# Designing a minibinder against a DUF3467 protein

The target was a DUF3467 domain-containing protein from Chloroflexota, possibly a single domain of it.

Target sequence: MQKPPIPDLNLPEDLVSQYVNFVRISHTASEFVMDFSLLLPGVVKPEVESRLVMSPTAMKLFLHAMSENIKRYESKFGEISLPVQHTLADDLFRPTTPEED

Starting 74-residue minibinder: GPILEVFSDDPDVIAQAEEILRLLEEGRDEEGFARAAELLAANPDAALIIELPPGPDEKEFGDRITYLAFPPPQ

A model of the two together, with the target as the first chain:
């Protein structure tokens, strides 16, 4: 009896990994769309290499699963450090006359 | 309007990201992304998250689109 394949994937022998560094994330009311591509100097309009589509529920569960996977990675290999984040167009203001209270 | 988040400890990278934001604010998206590509290729520790309204070919997507960009392979 062969082992059960749940969840087991068939990996084609000719599966080629694609490096991507550019992701466009968007949604409609019914689905989230992720377009993966490679943004390089000198390329005028990057071509989408893969488009993945998920329902809103699936996307939310995907985010949760990725968070858990990152937590396991960090518990084993240490915290993933990120550079300092700077938000450059955070222009939230409520000017009423200059000095309002 | 466009929003840009830059992840970097380098003030020169942050200044270049400010220039990218100005291009995007002027609607010069192609130039903005071209400069983002150059910035990321030169700075392997940087990353960008950019939020824009959809372009003409993207009208079926809400009112904002998010782009995540990180350095290409060296």
């Amino acid at each position: 009896m062969q082992k059960p394949p749940i969840p087991d994937l068939n990996l084609p022998e000719d599966l080629v990994s694609q490096y991507v560094n550019f992701v466009r994330i968007s949604h409609t009311a019914s689905e989230f769309v992720m377009d993966f591509s490679l943004l390089l100097p000198g390329v005028v309009k990057p071509e989408v290499e893969s488009r993945l589509v998920m329902s809103p529920t699936a996307m939310k569960l995907f985010l949760h699963a990725m968070s858990e996977n990152i937590k396991r990675y960090e518990s084993k290999f240490g915290e993933i450090s990120l550079p300092v984040q700077h938000t450059l167009a955070d222009d939230l203001f409520r000017p009423t006359t200059p000095e309002e209270d | 309007g466009p929003i840009l988040e830059v992840f970097s400890d380098d003030p020169d990278v942050i200044a270049q990201a400010e220039e990218i934001l100005r291009l995007l604010e002027e609607g010069r998206d192609e130039e903005g992304f071209a400069r983002a590509a150059e910035l990321l290729a030169a700075n392997p520790d940087a990353a960008l998250i950019i939020e824009l309204p959809p372009g003409p070919d993207e009208k079926e997507f809400g009112d904002r689109i998010t782009y995540l960009a990180f350095p290409p392979p060296q």

The site had three parts: the target's Asn21–Thr28 strand, its loop around Pro41, and its Gln85–Ala89 strand. All structures, and all judgments of whether binding rose, fell or held, were computed rather than measured.

Each mutant was built from and compared with the parent, the best design so far, which changed only where stated. Residues below belong to the binder unless marked as the target's.

## Mutant 1

Alanine 37 to lysine, glutamate 60 to glutamine, phenylalanine 61 to tyrosine and proline 72 to phenylalanine were predicted to reduce affinity sharply. Lys37 gained hydrogen bonds but lost alanine's packing against target Leu40 and Pro41, while Phe33 left target Phe22. A long side chain may have crowded the loop.

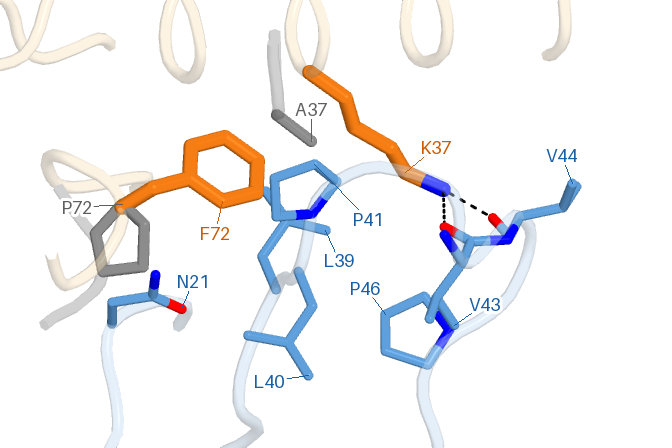
Alanine 37 to lysine and proline 72 to phenylalanine near target Leu39–Pro41, with old side chains gray, new ones orange and target residues blue. In every panel, a dashed line is a polar contact in that particular model; the description keeps to bonds found in a majority of the models.

## Mutant 2

Glutamate 30 to phenylalanine, glutamate 60 to arginine, proline 71 to glutamate and proline 72 to leucine reduced modelled target engagement. Position 30 largely released target Val44, and position 72 left target Leu40. Arg60 paired with target Glu31 but approached target Arg51, whose repulsion may have offset that attraction.

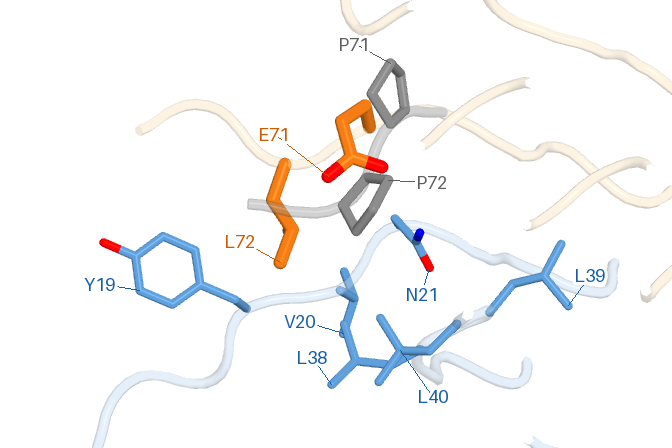
Proline 72 to leucine and proline 71 to glutamate near target Asn21 and Leu40.

## Mutant 3

Leucine 21 to arginine, alanine 37 to lysine and glutamate 58 to histidine produced looser predicted binding. The salt bridge from Glu58 to target Arg24 disappeared, and Lys37 again lost target Pro41. Either loss could have contributed.

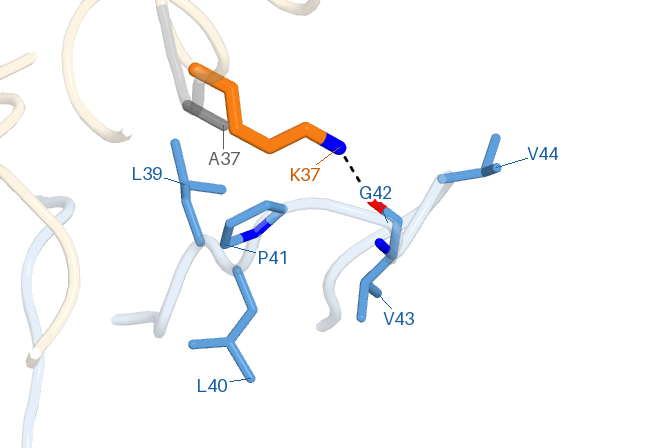
Alanine 37 to lysine near target Leu39–Val44.

## Mutant 4

With glutamate 18 to isoleucine, glutamate 60 to arginine, phenylalanine 61 to valine and leucine 68 to arginine, binding was expected to be poorer. Arg60 again met both target Glu31 and the similarly charged target Arg51, while the smaller Val61 no longer reached target Val33.

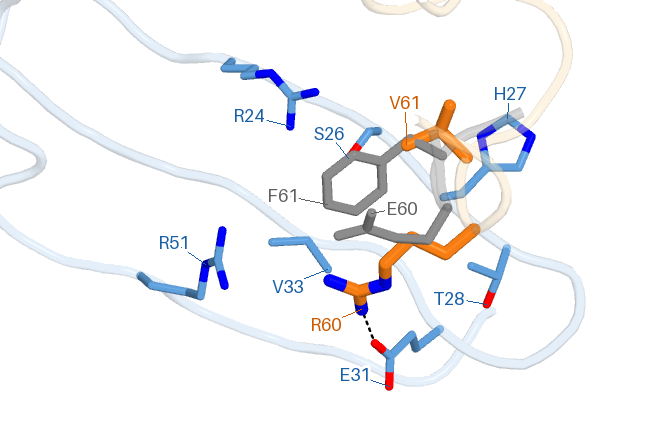
Phenylalanine 61 to valine and glutamate 60 to arginine near target Glu31, Val33 and Arg51.

## Mutant 5

For predicted binding, alanine 34 to leucine, alanine 69 to leucine and phenylalanine 70 to methionine were together inconsequential. The leucines added packing against the target loop, perhaps balancing lost contacts with target Val20 and Leu40.

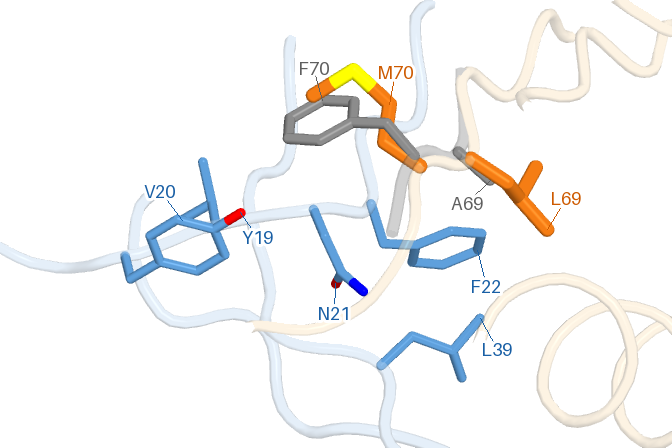
Phenylalanine 70 to methionine and alanine 69 to leucine near target Val20–Phe22 and Leu39.

## Mutant 6

Glutamate 5 to phenylalanine, glutamate 25 to alanine and alanine 34 to glutamine were predicted to enhance affinity, and this mutant became the parent. Phe5 replaced a hydrogen bond to target Gln85 with packing. Gln34 hydrogen-bonded to the backbone of target Gly42 and Val43, where alanine had made no lasting contact. An amide suits exposed loop backbone, although its contribution was not isolated.

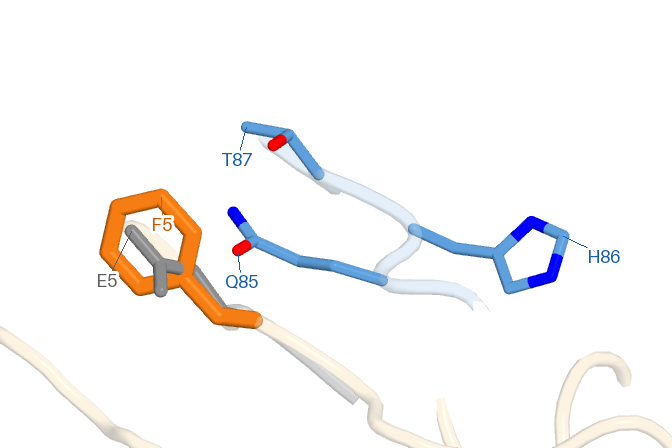
Glutamate 5 to phenylalanine near target Gln85–Thr87.

## Mutant 7

Phenylalanine 7 to proline, serine 8 to leucine, leucine 21 to arginine and alanine 41 to asparagine greatly reduced modelled engagement. Position 8 lost its backbone bond to target Val84, and Leu4 switched its pairing from target Leu88 to target His86. Proline, which lacks a backbone NH, may have pushed the strand out of register.

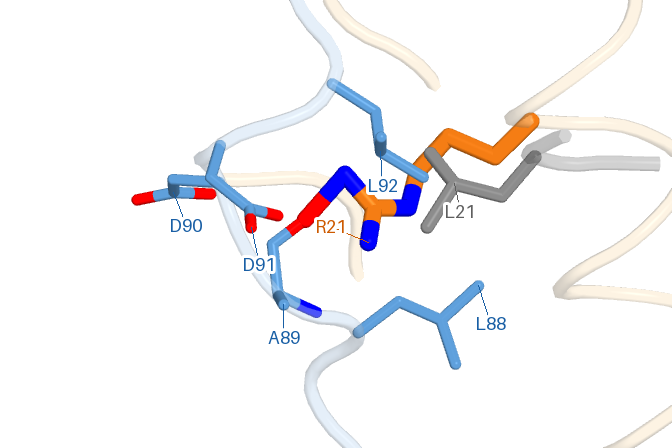
Leucine 21 to arginine near target Leu88, Ala89 and Leu92.

## Mutant 8

Glutamate 30 to aspartate, phenylalanine 61 to lysine, threonine 66 to serine and proline 73 to arginine produced tighter predicted binding, and all were carried forward. Asp30 gained a salt bridge to target Lys45, Lys61 a hydrogen bond to target Ser26, and Arg73 a backbone hydrogen bond to target Tyr19. These polar gains apparently outweighed placing Lys61 near the positive target Arg24.

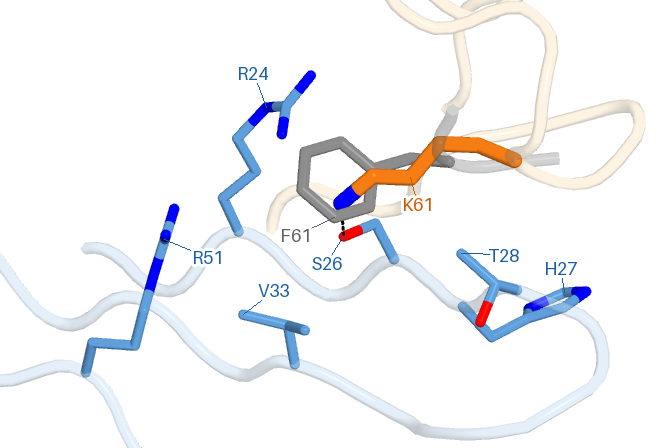
Phenylalanine 61 to lysine near target Arg24 and Ser26.

## Mutant 9

With proline 2 to isoleucine, phenylalanine 5 to leucine, leucine 21 to alanine and glutamine 34 to alanine, binding was expected to be comparable. Yet Ala34 lost the hydrogen bonds to the target loop, and Ala21 only grazed target Leu88. The contacts did not explain this tolerance.

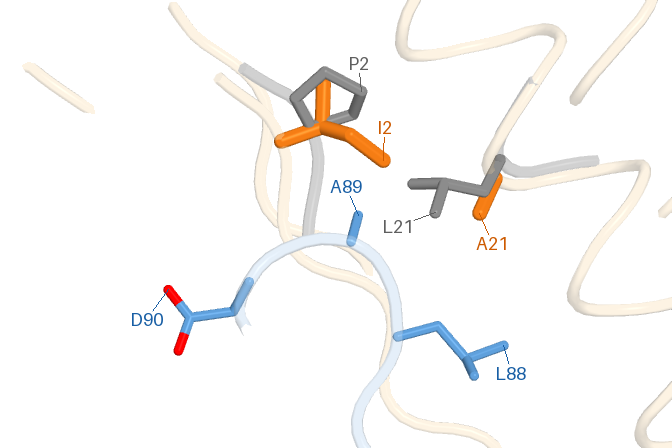
Proline 2 to isoleucine and leucine 21 to alanine near target Leu88–Asp90.

## Mutant 10

Leucine 4 to methionine and arginine 22 to glutamate made little difference to predicted binding. Methionine, also hydrophobic, kept both packing and backbone pairing with target Leu88. Position 22 stayed outside the interface.

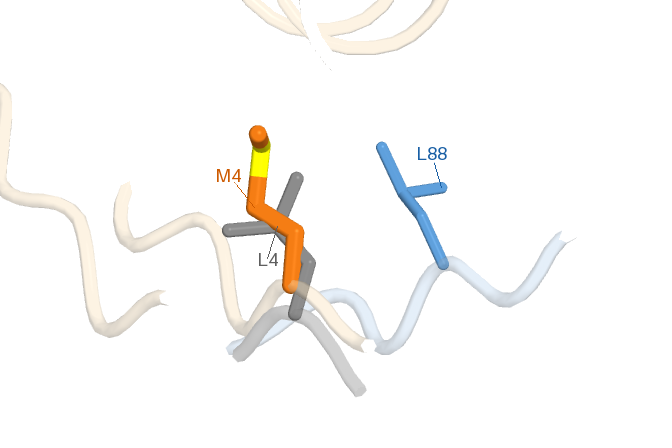
Leucine 4 to methionine near target Leu88.

## Mutant 11

Phenylalanine 7 to tyrosine, glutamate 19 to asparagine, alanine 69 to serine and phenylalanine 70 to asparagine were predicted to reduce affinity. Asn70 kept its backbone bonds but lost the ring's packing against target Val20 and Asn21. This was the likeliest cause, since contacts at the other mutated positions were unchanged.

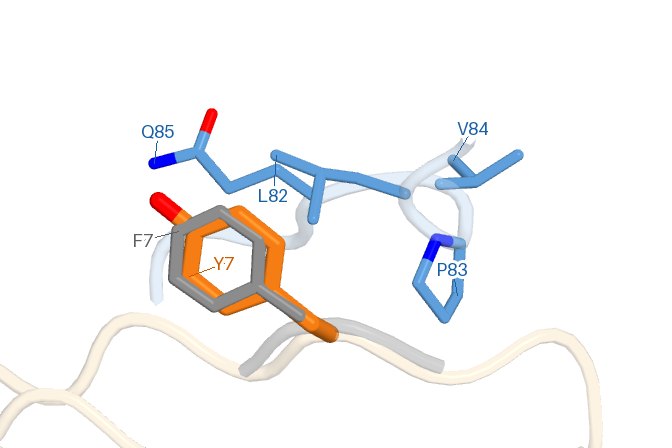
Phenylalanine 7 to tyrosine near target Pro83 and Gln85.

## Mutant 12

Valine 6 to alanine, phenylalanine 7 to tryptophan and aspartate 30 to glutamate left modelled engagement comparable. The larger Trp7 reached target Leu82, possibly compensating as Ala6 lost target Leu88 and Glu30 lost the bridge to target Lys45.

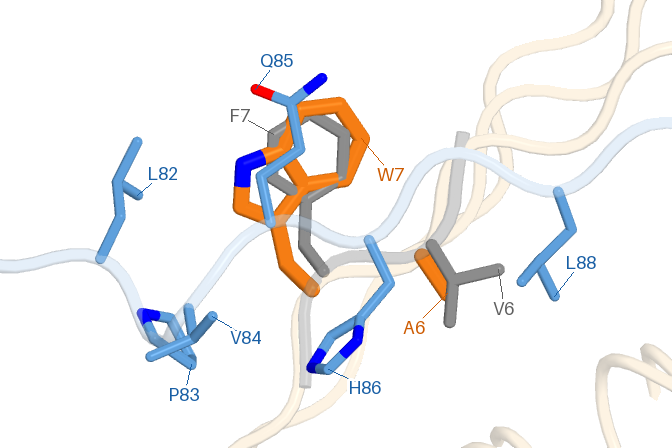
Phenylalanine 7 to tryptophan and valine 6 to alanine near target Leu82, Pro83 and Leu88.

## Mutant 13

Glycine 1 to proline, glutamine 34 to arginine, alanine 37 to glycine and glutamate 60 to glutamine produced looser predicted binding. Arg34 lost glutamine's hydrogen bonds, and Gly37 lacked the methyl group that had rested against target Leu39–Pro41. Glycine may also have destabilized the helix.

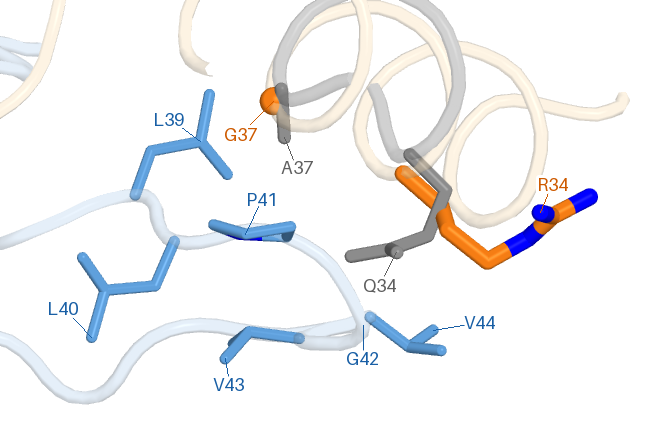
Glutamine 34 to arginine and alanine 37 to glycine near target Leu39–Val44.

## Mutant 14

With glutamine 34 to tryptophan and glutamate 58 to tyrosine, binding was expected to be much poorer. Position 34's hydrogen bonds vanished, as did the salt bridges to target Arg24 and Lys45. Because Ala34 had been tolerated in mutant 9, tryptophan's bulk or the broken charge pairs seemed likelier causes than the missing amide.

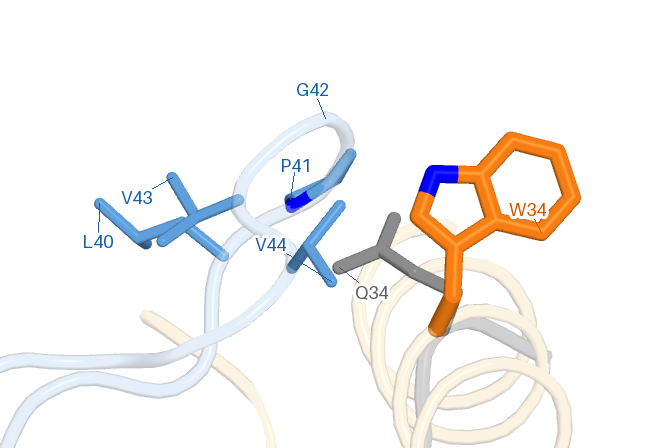
Glutamine 34 to tryptophan near target Leu40–Val44.

## Mutant 15

For predicted binding, phenylalanine 7 to tyrosine and glutamate 38 to leucine were inconsequential. The ring still lay against target Pro83 and Gln85, and Leu38 touched target Pro41 as glutamate had.

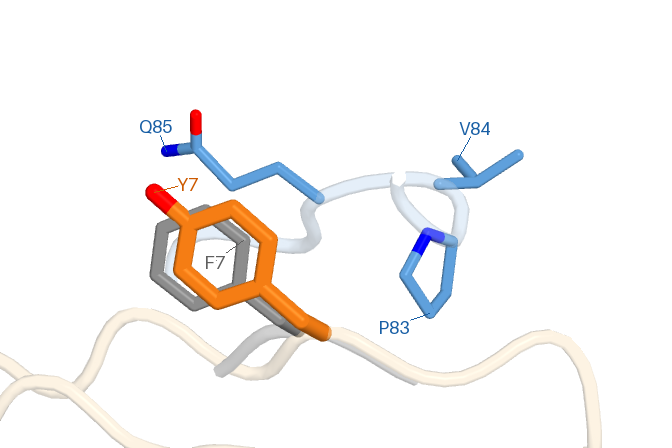
Phenylalanine 7 to tyrosine near target Pro83–Gln85.

## Mutant 16

Glutamate 18 to histidine, phenylalanine 33 to glutamine, leucine 68 to phenylalanine and proline 71 to leucine were predicted to reduce affinity greatly. Gln33 lost the aromatic contact with target Phe22, and Leu71 the backbone bond to target Tyr19. New packing against target Phe93 and Val23 apparently could not compensate.

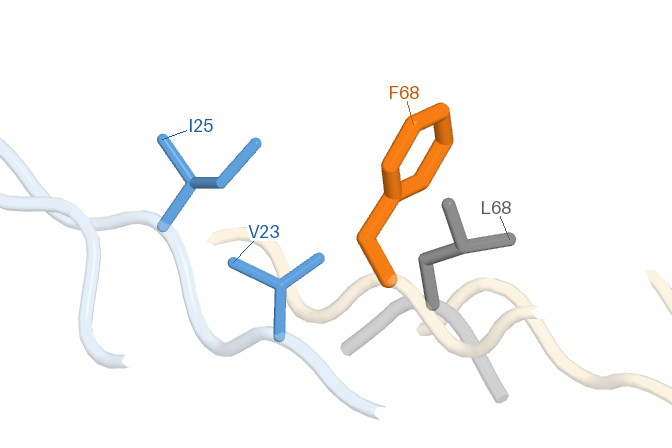
Leucine 68 to phenylalanine near target Val23 and Ile25.

## Mutant 17

Serine 66 to histidine and phenylalanine 70 to tryptophan improved modelled engagement, giving a new parent. Trp70 kept phenylalanine's contacts, reached target Phe22 and hydrogen-bonded to the backbone of target Val20, as an indole NH can and a phenyl ring cannot. His66 simply retained its pairing with target Ile25, so tryptophan was the likelier, though unproven, contributor.

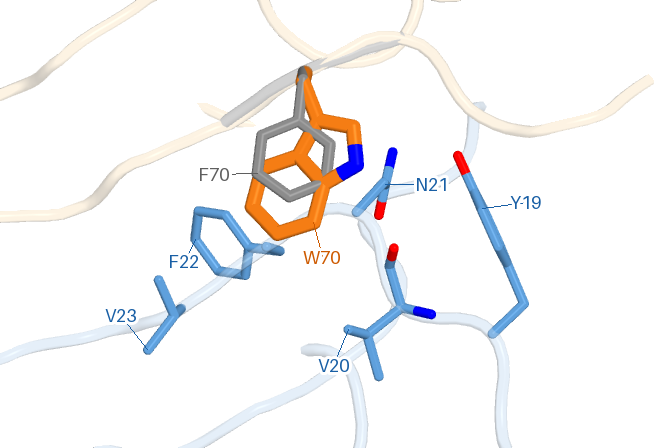
Phenylalanine 70 to tryptophan near target Val20–Phe22.

## Mutant 18

Leucine 21 to serine, alanine 41 to serine, glycine 62 to lysine and histidine 66 to tyrosine produced looser predicted binding. Ser21 gave up most packing against target Leu88 and Ala89, though a similar loss had been tolerated with alanine. Lys62 lost the backbone bond to target His27, perhaps because that geometry needed glycine's flexibility.

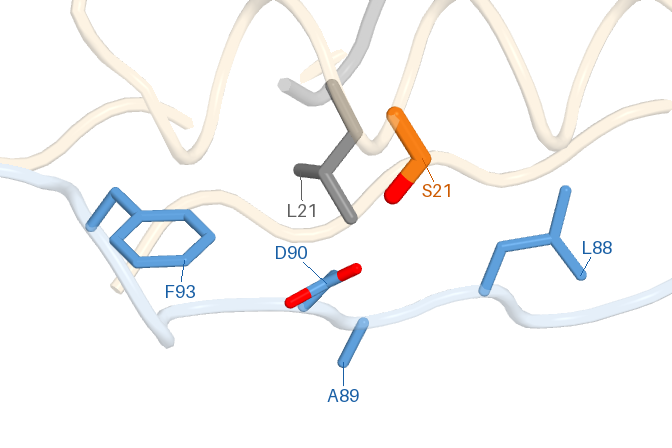
Leucine 21 to serine near target Leu88 and Ala89.

## Mutant 19

With leucine 4 to lysine, isoleucine 14 to threonine, alanine 17 to valine and leucine 68 to alanine, binding was expected to be far poorer. Lys4 lost pairing and packing with target Leu88, Thr14 left target His86, and Ala68 stopped packing against target Val23. Polar replacements probably disrupted the hydrophobic cluster around target Leu88, despite a new contact from Val17.

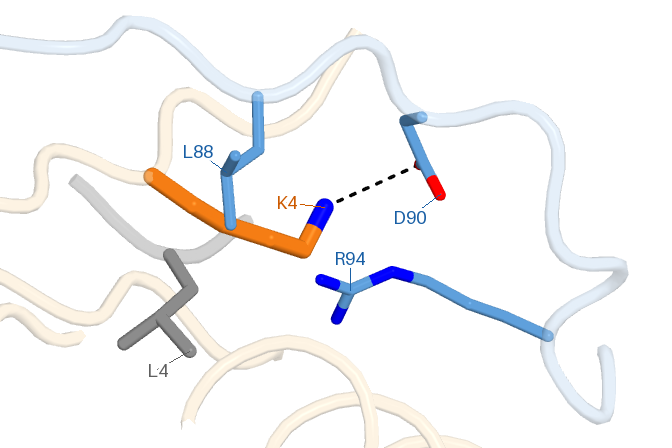
Leucine 4 to lysine near target Leu88, Asp90 and Arg94.

## What the target wanted

Mutant 17 was the best design, carrying the mutations of mutants 6, 8 and 17, with His66 superseding Ser66. It was predicted to bind far better than the starting design, through a confidently modelled interface.

Final sequence: GPILFVFSDDPDVIAQAEEILRLLAEGRDDEGFQRAAELLAANPDAALIIELPPGPDEKEKGDRIHYLAWPPRQ

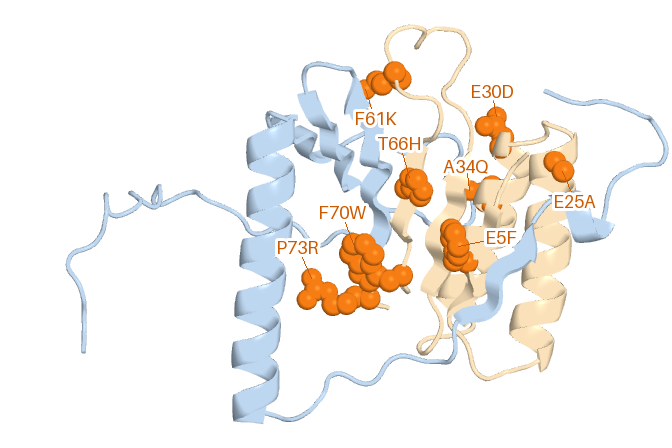
The final complex, with the target pale blue, the binder pale orange and side chains that differ from the start as orange spheres.

The predictions favored backbone pairing along both target strands, through binder positions 4, 6 and 8 on one side and 62, 66, 68 and 70 on the other. Around that framework they favored leucine or methionine at 4, a hydrophobic residue at 5, and aromatic rings at 7, 33 and 70, particularly Trp70. Against the target loop they favored a small Ala37, with Gln34 supplying hydrogen bonds that were not indispensable. Glu58 and Asp30 complemented target Arg24 and Lys45.

The predictions disfavored designs with proline at 7, lysine at 4 or 62, lysine or glycine at 37, arginine or tryptophan at 34, arginine at 60, or no acid at 58. Because every mutation came with others, these preferences remained inferences.